Student: What chemical problem does this site on IbpA, an HSP20 family molecular chaperone from Halarchaeum, pose for an 80-residue minibinder?

Target: MSDLVTYGEAASRAVLKRVGRAMSRVQERTPLAVDVLESDDEYLLVFDAPGVETRDVEVTAEDGGVTVHIDRYREYRDGFRTLLAGRGLALDGHADLPADAAVSDPDTRAELRDDGTLHVYVPKGDAVAIE

Starting binder: SKEDEEKLKKFFRLVVEQIQNFIKQQGDPETVEEFFEELLKDDDDDDAPLLKIIVYYFKDHGNMDPEEMIKYFLKILNLQ

Computed backbone of the complex, before any changes:
């Protein structure tokens, strides 16, 4: 009886660990949601970026669009131990922009907001056809 | 003992409830299938037999009452 309960507890904890890992991996494969907005002079990208700090975020100009990579961590919590670690840590997002978006312009800027969104401002330039 | 049985039920309930809640949240059958595939990846073998039993039982019985699943698992463990 005691050995059976010990086995069952250990097996259940191992299953919870694997459940958390599976949840995390599913989230990591799901692209971050993004809104694309436009003004006269620039585009605004609003990515979901939950539970991150500025140092966790990398924004890259790529193929006429913007790519966001988040590499966040699980903070140690004194007095608690983990039963299920379901949060994804490496998250990715991307948005394609119209041809007049100057994604590599030095005035491109990013702002992490308190509401858990990442704002990326991309200036407009002229769409240039080269003959 | 009665206390030992209640401890075991606690852990099985937590397992069942976490899986059921995750599936409910997804709404997309393909995401649920990916989740089960990730659960069943056979790289870690220490507790894989119980995990396989849980996953296949869950797939066969769907949204079964958690108390019925707990009874089933306790029965399997007592077959030793």
């Amino acid at each position: 009886m005691s050995d059976l309960v010990t086995y069952g507890e250990a097996a259940s904890r191992a299953v919870l660990k694997r459940v958390g890992r599976a949840m995390s991996r599913v989230q990591e494969r799901t692209p971050l949601a993004v809104d694309v907005l436009e003004s006269d002079d620039e585009y605004l990208l609003v990515f979901d970026a939950p539970g991150v700090e500025t140092r966790d975020v990398e924004v890259t100009a790529e193929d006429g669009g913007v790519t966001v990579h988040i590499d966040r961590y699980r903070e140690y919590r004194d007095g608690f131990r983990t039963l299920l670690a379901g949060r994804g840590l490496a998250l990715d997002g991307h948005a394609d922009l119209p041809a007049d978006a100057a994604v590599s312009d030095p005035d491109t800027r990013a702002e992490l907001r308190d509401d858990g969104t990442l704002h990326v401002y991309v200036p407009k330039g002229d769409a240039v056809a080269i003959e | 003992s009665k206390e030992d049985e209640e401890k075991l039920k606690k852990f099985f309930r937590l397992v069942v409830e976490q899986i059921q809640n995750f599936i409910k949240q997804q709404g997309d059958p393909e995401t649920v299938e990916e989740f089960f595939e990730e659960l069943l990846k056979d790289d870690d073998d220490d507790d894989a037999p119980l995990l396989k039993i849980i996953v296949y039982y869950f797939k066969d019985h769907g949204n079964m009452d958690p108390e019925e699943m707990i009874k089933y698992f306790l029965k399997i463990l007592n077959l030793q």

Tutor: The site is mostly helical, with small and hydrophobic side chains running alongside several arginines. A binder has to cover a greasy surface while accommodating positive charge. Every structure and binding outcome here is predicted rather than measured.

Student: The first step is p.Lys41Ala, in binder helix 2. Keep or toss?

Tutor: Either; predicted binding is unaffected, so the starting design remains the running best. Lys41 makes a backbone hydrogen bond to target Arg18 but sits near the like charges of target Arg25 and Arg29. Alanine only grazes Arg18. Relieving repulsion may offset losing the bond.

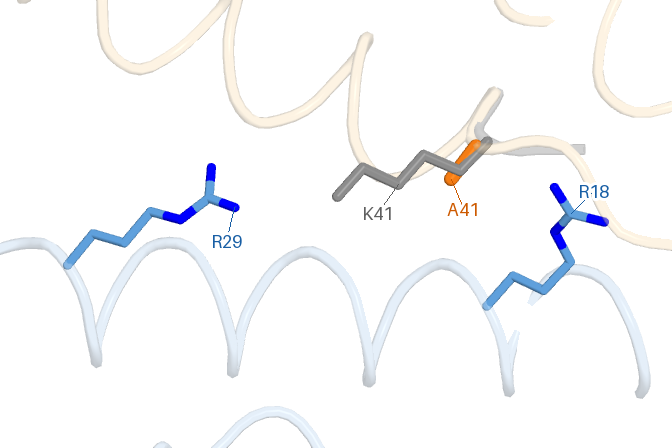
The p.Lys41Ala replacement, with the old side chain gray, the new one orange, and target Arg18 and Arg29 blue. Each close-up shows one of several predicted models, with close polar atoms joined by dashes; a bond that most other predictions lack is treated as absent in the text.

Student: Does p.Glu38Arg, also in helix 2, improve, impair or maintain binding?

Tutor: It likely impairs it, so glutamate stays. Glu38 rests against target Ala22 and Arg25 and forms salt bridges with Arg25 and Arg29. The arginine variant cannot be placed reliably, plausibly because attraction has become repulsion.

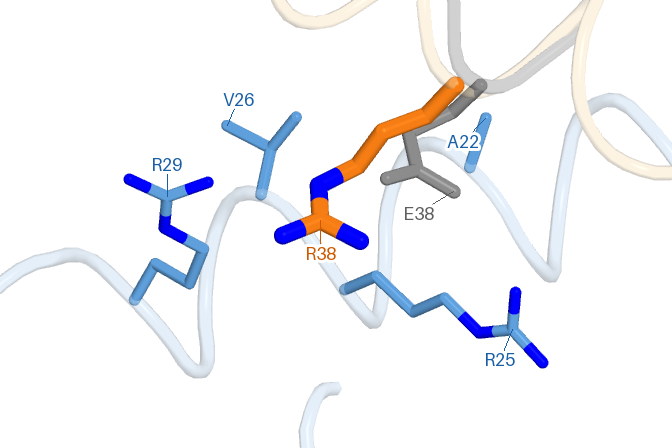
The p.Glu38Arg replacement with target Ala22, Arg25, Val26 and Arg29.

Student: In what direction, if any, would p.Phe22Leu in helix 1 move binding?

Tutor: Sharply downward in the prediction, so phenylalanine stays. Its ring lies against target Met23 and Val26, whereas the leucine variant has no dependable binding arrangement. Leucine is hydrophobic too, which suggests that the ring's size or shape matters.

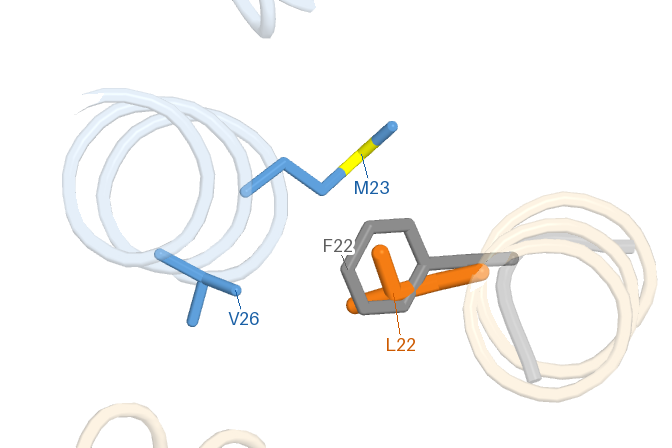
The p.Phe22Leu replacement with target Met23 and Val26.

Student: How would p.Phe12Met in helix 1 change engagement with the target?

Tutor: Modelled engagement is about unchanged, and the running best stands. Phe12 only brushes target Gly8 and Ser12, and methionine brushes Ser12. A backbone hydrogen bond to target Arg18 also passes from binder Lys41 to Asp42. Such a lightly engaged ring may have little to lose.

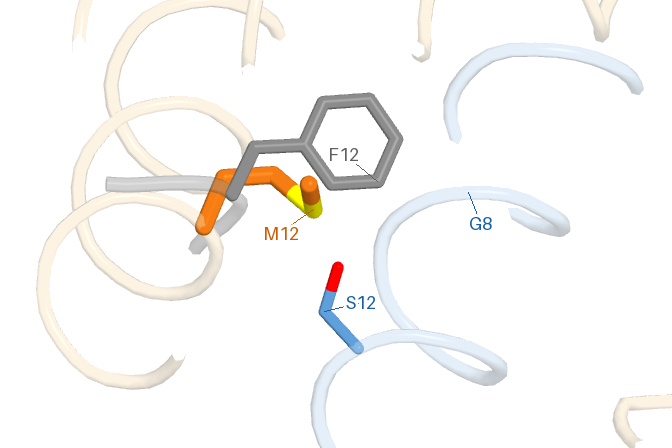
The p.Phe12Met replacement with target Gly8 and Ser12.

Student: Were the binder to carry p.Leu39Phe in helix 2, how would it fare?

Tutor: Likely worse than the running best, so leucine stays. Both residues contact target Arg18 and Val19 and make a backbone hydrogen bond to Arg18, but phenylalanine trades target Ala22 for Val15. Binder Asp47 and Leu51 lose their packing against target Ala14 and Val15, respectively. The ring may shift the fit unfavorably, despite new backbone hydrogen bonds to target Arg21.

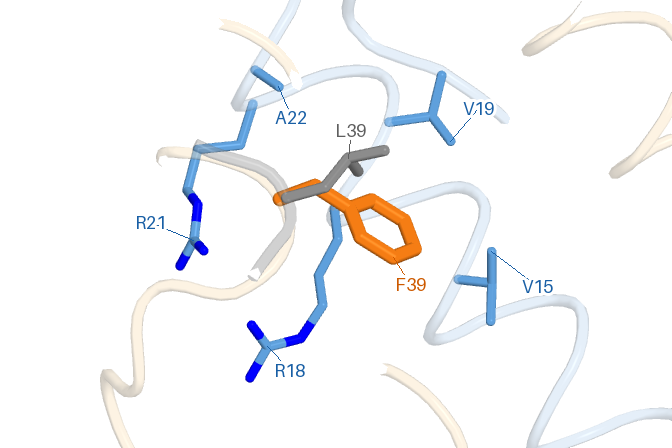
The p.Leu39Phe replacement with target Val15, Arg18, Val19, Arg21 and Ala22.

Student: How does p.Asp44Pro, in the loop after helix 2, change affinity?

Tutor: It probably leaves it unchanged, and is not carried forward. Asp44 hardly reaches target Arg18, and proline makes no lasting contact. Elsewhere, binder Lys41 is no longer near target Arg25, while binder Asp47 loses target Ala14. These changes may be minor or may cancel.

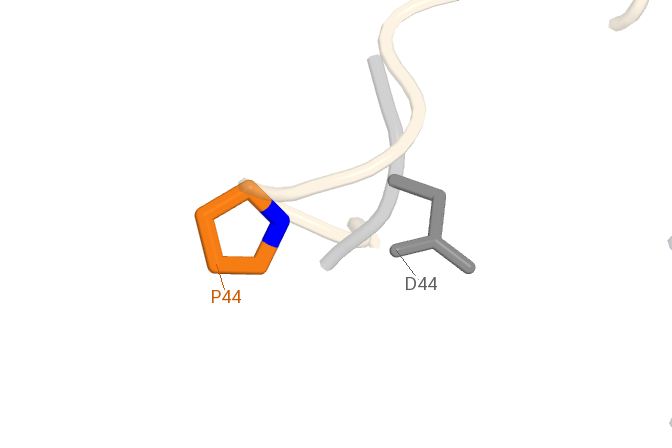
The p.Asp44Pro replacement, with the old binder overlaid on the new pose and no target residue close enough to draw.

Student: Take p.Leu14Gln in helix 1 together with p.Asp43Pro in the loop. Keep or toss?

Tutor: Keep; predicted binding improves, making this the running best. Leu14 sits against target Leu16, which glutamine only skims, and neither residue at binder position 43 holds a target contact. Binder Lys7 gains target Val5, and binder Leu8 gains target Leu4 and Val5. Binder Phe11 loses target Ser12 and Arg13, and binder Lys41 is no longer near target Arg25. Helix 1 may settle differently, but neither replacement can be credited alone.

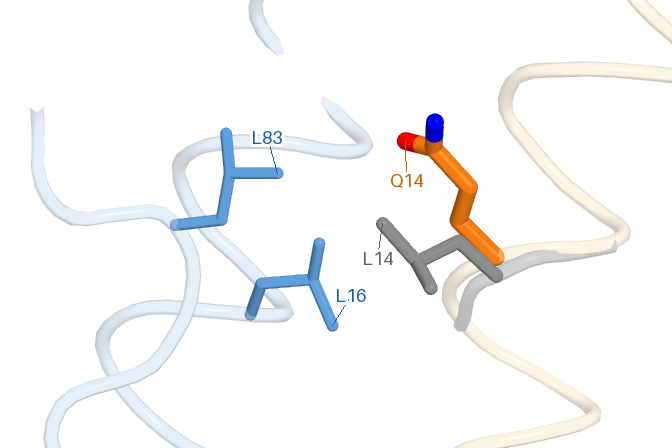
The p.Leu14Gln replacement with target Leu16 and Leu83.

Student: Would p.Asp44Tyr in the loop improve, impair or maintain binding?

Tutor: It likely impairs it, so aspartate stays. Its faint contact with target Arg18 disappears, and tyrosine finds no stable partner. Binder Asp45 gains a salt bridge to target Arg18, while binder Leu77 loses target Tyr7. Proline also gives up the faint contact, without penalty in the earlier design, so that loss alone is an unlikely explanation.

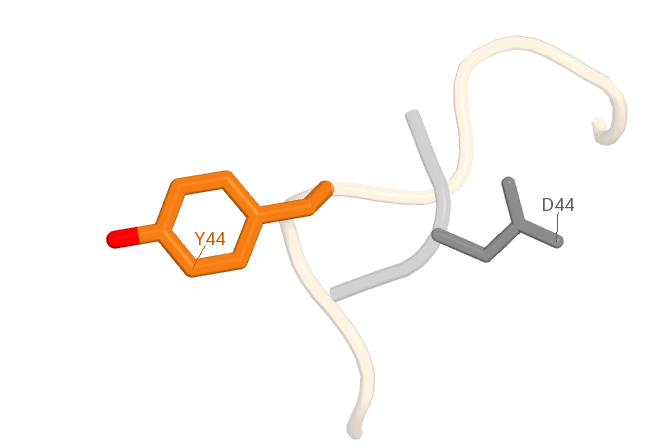
The p.Asp44Tyr replacement, with the old binder overlaid on the new pose and no target residue close enough to draw.

Student: Which way, if any, would p.Val15Trp in helix 1 plus p.Thr31Trp in helix 2 move binding?

Tutor: Far downward, by prediction, and neither is kept. Binder Trp15 meets the same target residues as valine: Ser12, Val15 and Leu16. Binder position 31 exchanges a glancing contact with target Val26 for packing against Thr30. Crowding by the large rings is plausible, but their effects cannot be separated.

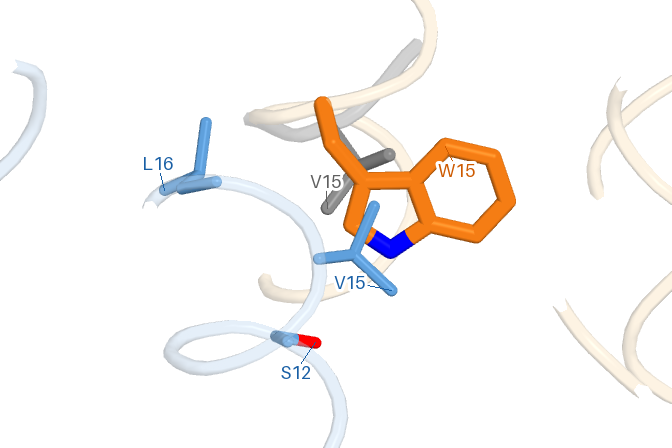
The p.Val15Trp replacement with target Ser12, Val15 and Leu16.

Student: How would p.Asp47Ile in the loop change engagement?

Tutor: It strengthens modelled engagement and joins the running best. Going into this step, Asp47 forms a salt bridge with target Arg18. Isoleucine instead covers target Ala14 and Val15, while binder Asp45 takes over the bridge. The binder seems to gain hydrophobic contact without sacrificing the charge pair.

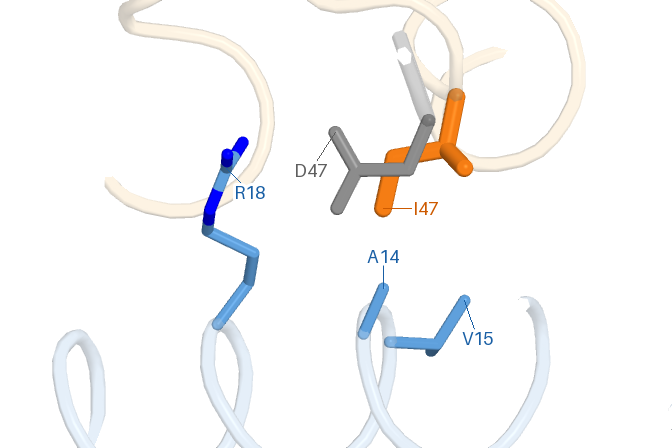
The p.Asp47Ile replacement with target Ala14, Val15 and Arg18.

Student: With p.Ile19Glu in helix 1 and p.Leu77Trp in helix 4, how would the binder fare?

Tutor: Likely far worse than the running best, so both are dropped. Leu77 just grazes target Leu4, whereas tryptophan lies against Asp3, Leu4 and Tyr7. Binder Ile47 also gains target Ala11. Glutamate, however, takes isoleucine's place against target Val19. Burying a charge there may outweigh the added contacts, though neither replacement is tested alone.

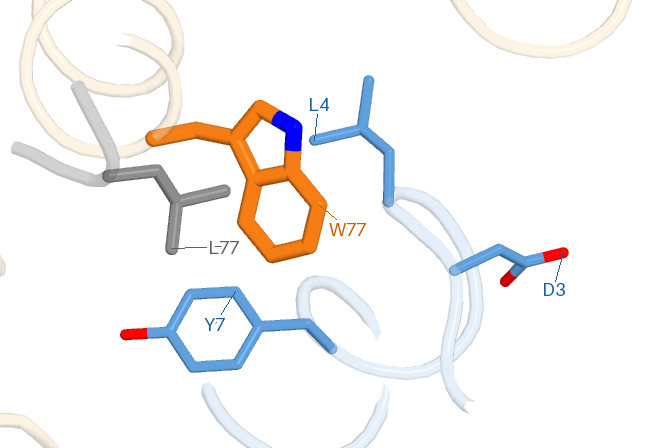
The p.Leu77Trp replacement with target Asp3, Leu4 and Tyr7.

Student: How does p.Glu34Met in helix 2 change affinity?

Tutor: It probably raises it, and this becomes the running best. Glu34 scarcely reaches target Val26, while methionine settles against Val26 and Arg29. Its flexible, nonpolar chain may suit both valine and the hydrocarbon stem of arginine. Binder Phe22 also gains target Val26 and binder Glu37 pairs with target Arg29, although binder Ile54 loses target Val15.

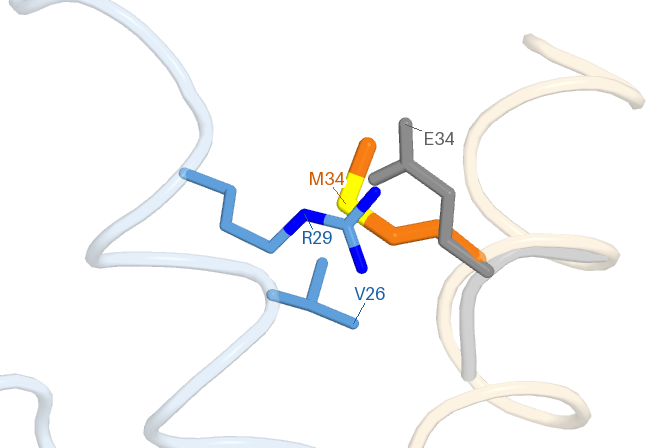
The p.Glu34Met replacement with target Val26 and Arg29.

Student: Keep or toss p.Val15Ile in helix 1?

Tutor: Toss; predicted binding worsens. Both side chains meet target Ser12, Val15 and Leu16, so the contacts do not explain the difference. A space too snug for one extra carbon would fit both this result and the earlier step involving tryptophan here.

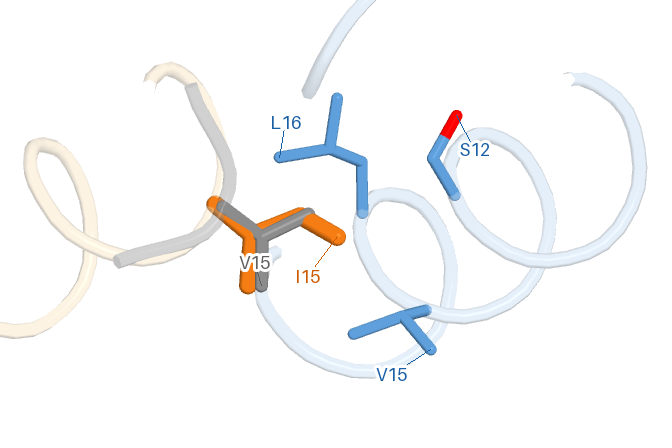
The p.Val15Ile replacement with target Ser12, Val15 and Leu16.

Student: Does p.Leu8Val in helix 1 improve, impair or maintain binding?

Tutor: It likely maintains it, and the running best keeps leucine. Leu8 contacts target Leu4 and Gly8, whereas valine contacts Val5. Binder Phe11 picks up target Gly8, and binder Gln18 loses target Leu84. This patch seems to accept more than one hydrophobic arrangement.

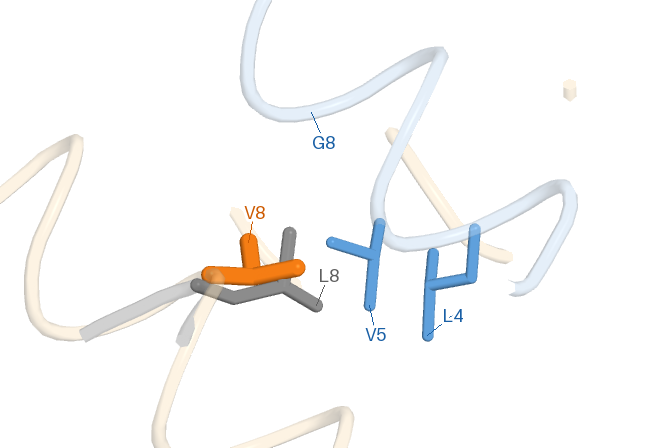
The p.Leu8Val replacement with target Leu4, Val5 and Gly8.

Student: In what direction, if any, would p.Asp4Val in helix 1 move binding?

Tutor: Downward in the prediction, so aspartate stays. Valine retains the contact with target Val5 and adds Met1, while binder Phe11 gains target Gly8. Those gains do not explain the decline. Aspartate often stabilizes the start of a helix, which could matter here.

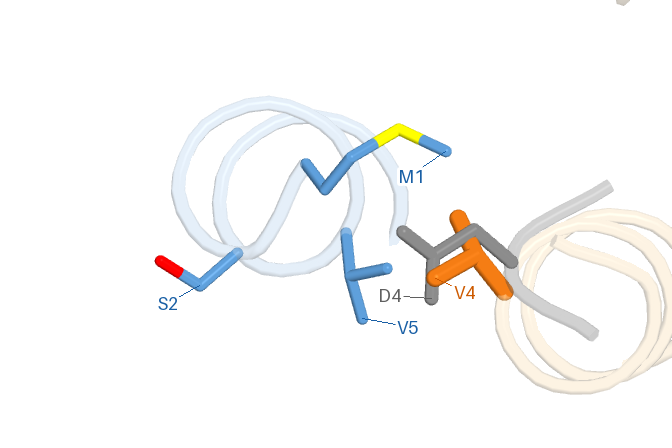
The p.Asp4Val replacement with target Met1, Ser2 and Val5.

Student: How would p.Leu74Met in helix 4 change engagement?

Tutor: Computed engagement stays about the same, and leucine remains. Both side chains rest on target Leu4, and being hydrophobic and similar in size, they probably do the same job.

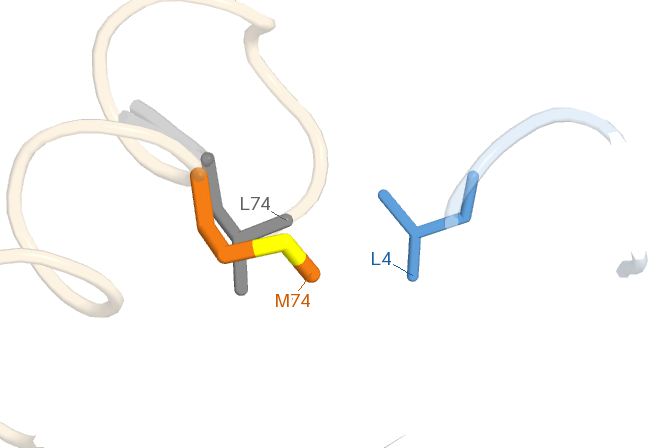
The p.Leu74Met replacement with target Leu4.

Student: Which design is best overall?

Tutor: The one carrying p.Leu14Gln, p.Glu34Met, p.Asp43Pro and p.Asp47Ile. It is predicted to bind far better than the start, with a confidently modelled interface.

Final binder: SKEDEEKLKKFFRQVVEQIQNFIKQQGDPETVEMFFEELLKDPDDDIAPLLKIIVYYFKDHGNMDPEEMIKYFLKILNLQ

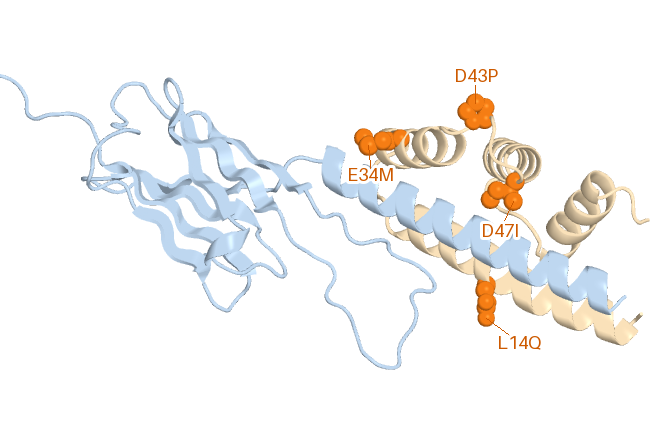
The whole final complex, with the target pale blue, the binder pale orange, and side chains that differ from the start as orange spheres.

Student: So what does this target want from a binder?

Tutor: The predictions favor a closely fitted hydrophobic face. At its center, binder Val15 meets target Ser12, Val15 and Leu16, while binder Ile19, Phe35 and Leu39 gather around target Val19. The binder's aromatic Phe22 covers target Met23 and Val26. Nonpolar side chains extend that face, with binder Met34 against target Val26 and Arg29, and binder Ile47 against target Ala14 and Val15.

They also favor acids beside the arginines: binder Glu38 for target Arg25 and Arg29, binder Glu37 for target Arg29, and binder Asp45 for target Arg18. Binder positions 8, 12 and 74 tolerate the hydrophobic alternatives tried.

On the binder, the predictions argue against reversing the charge at 38, shrinking the ring at 22 to leucine, enlarging 15 or 39, and placing valine at 4 or tyrosine at 44. A charge at 19 is suspect too, though that evidence comes from paired replacements.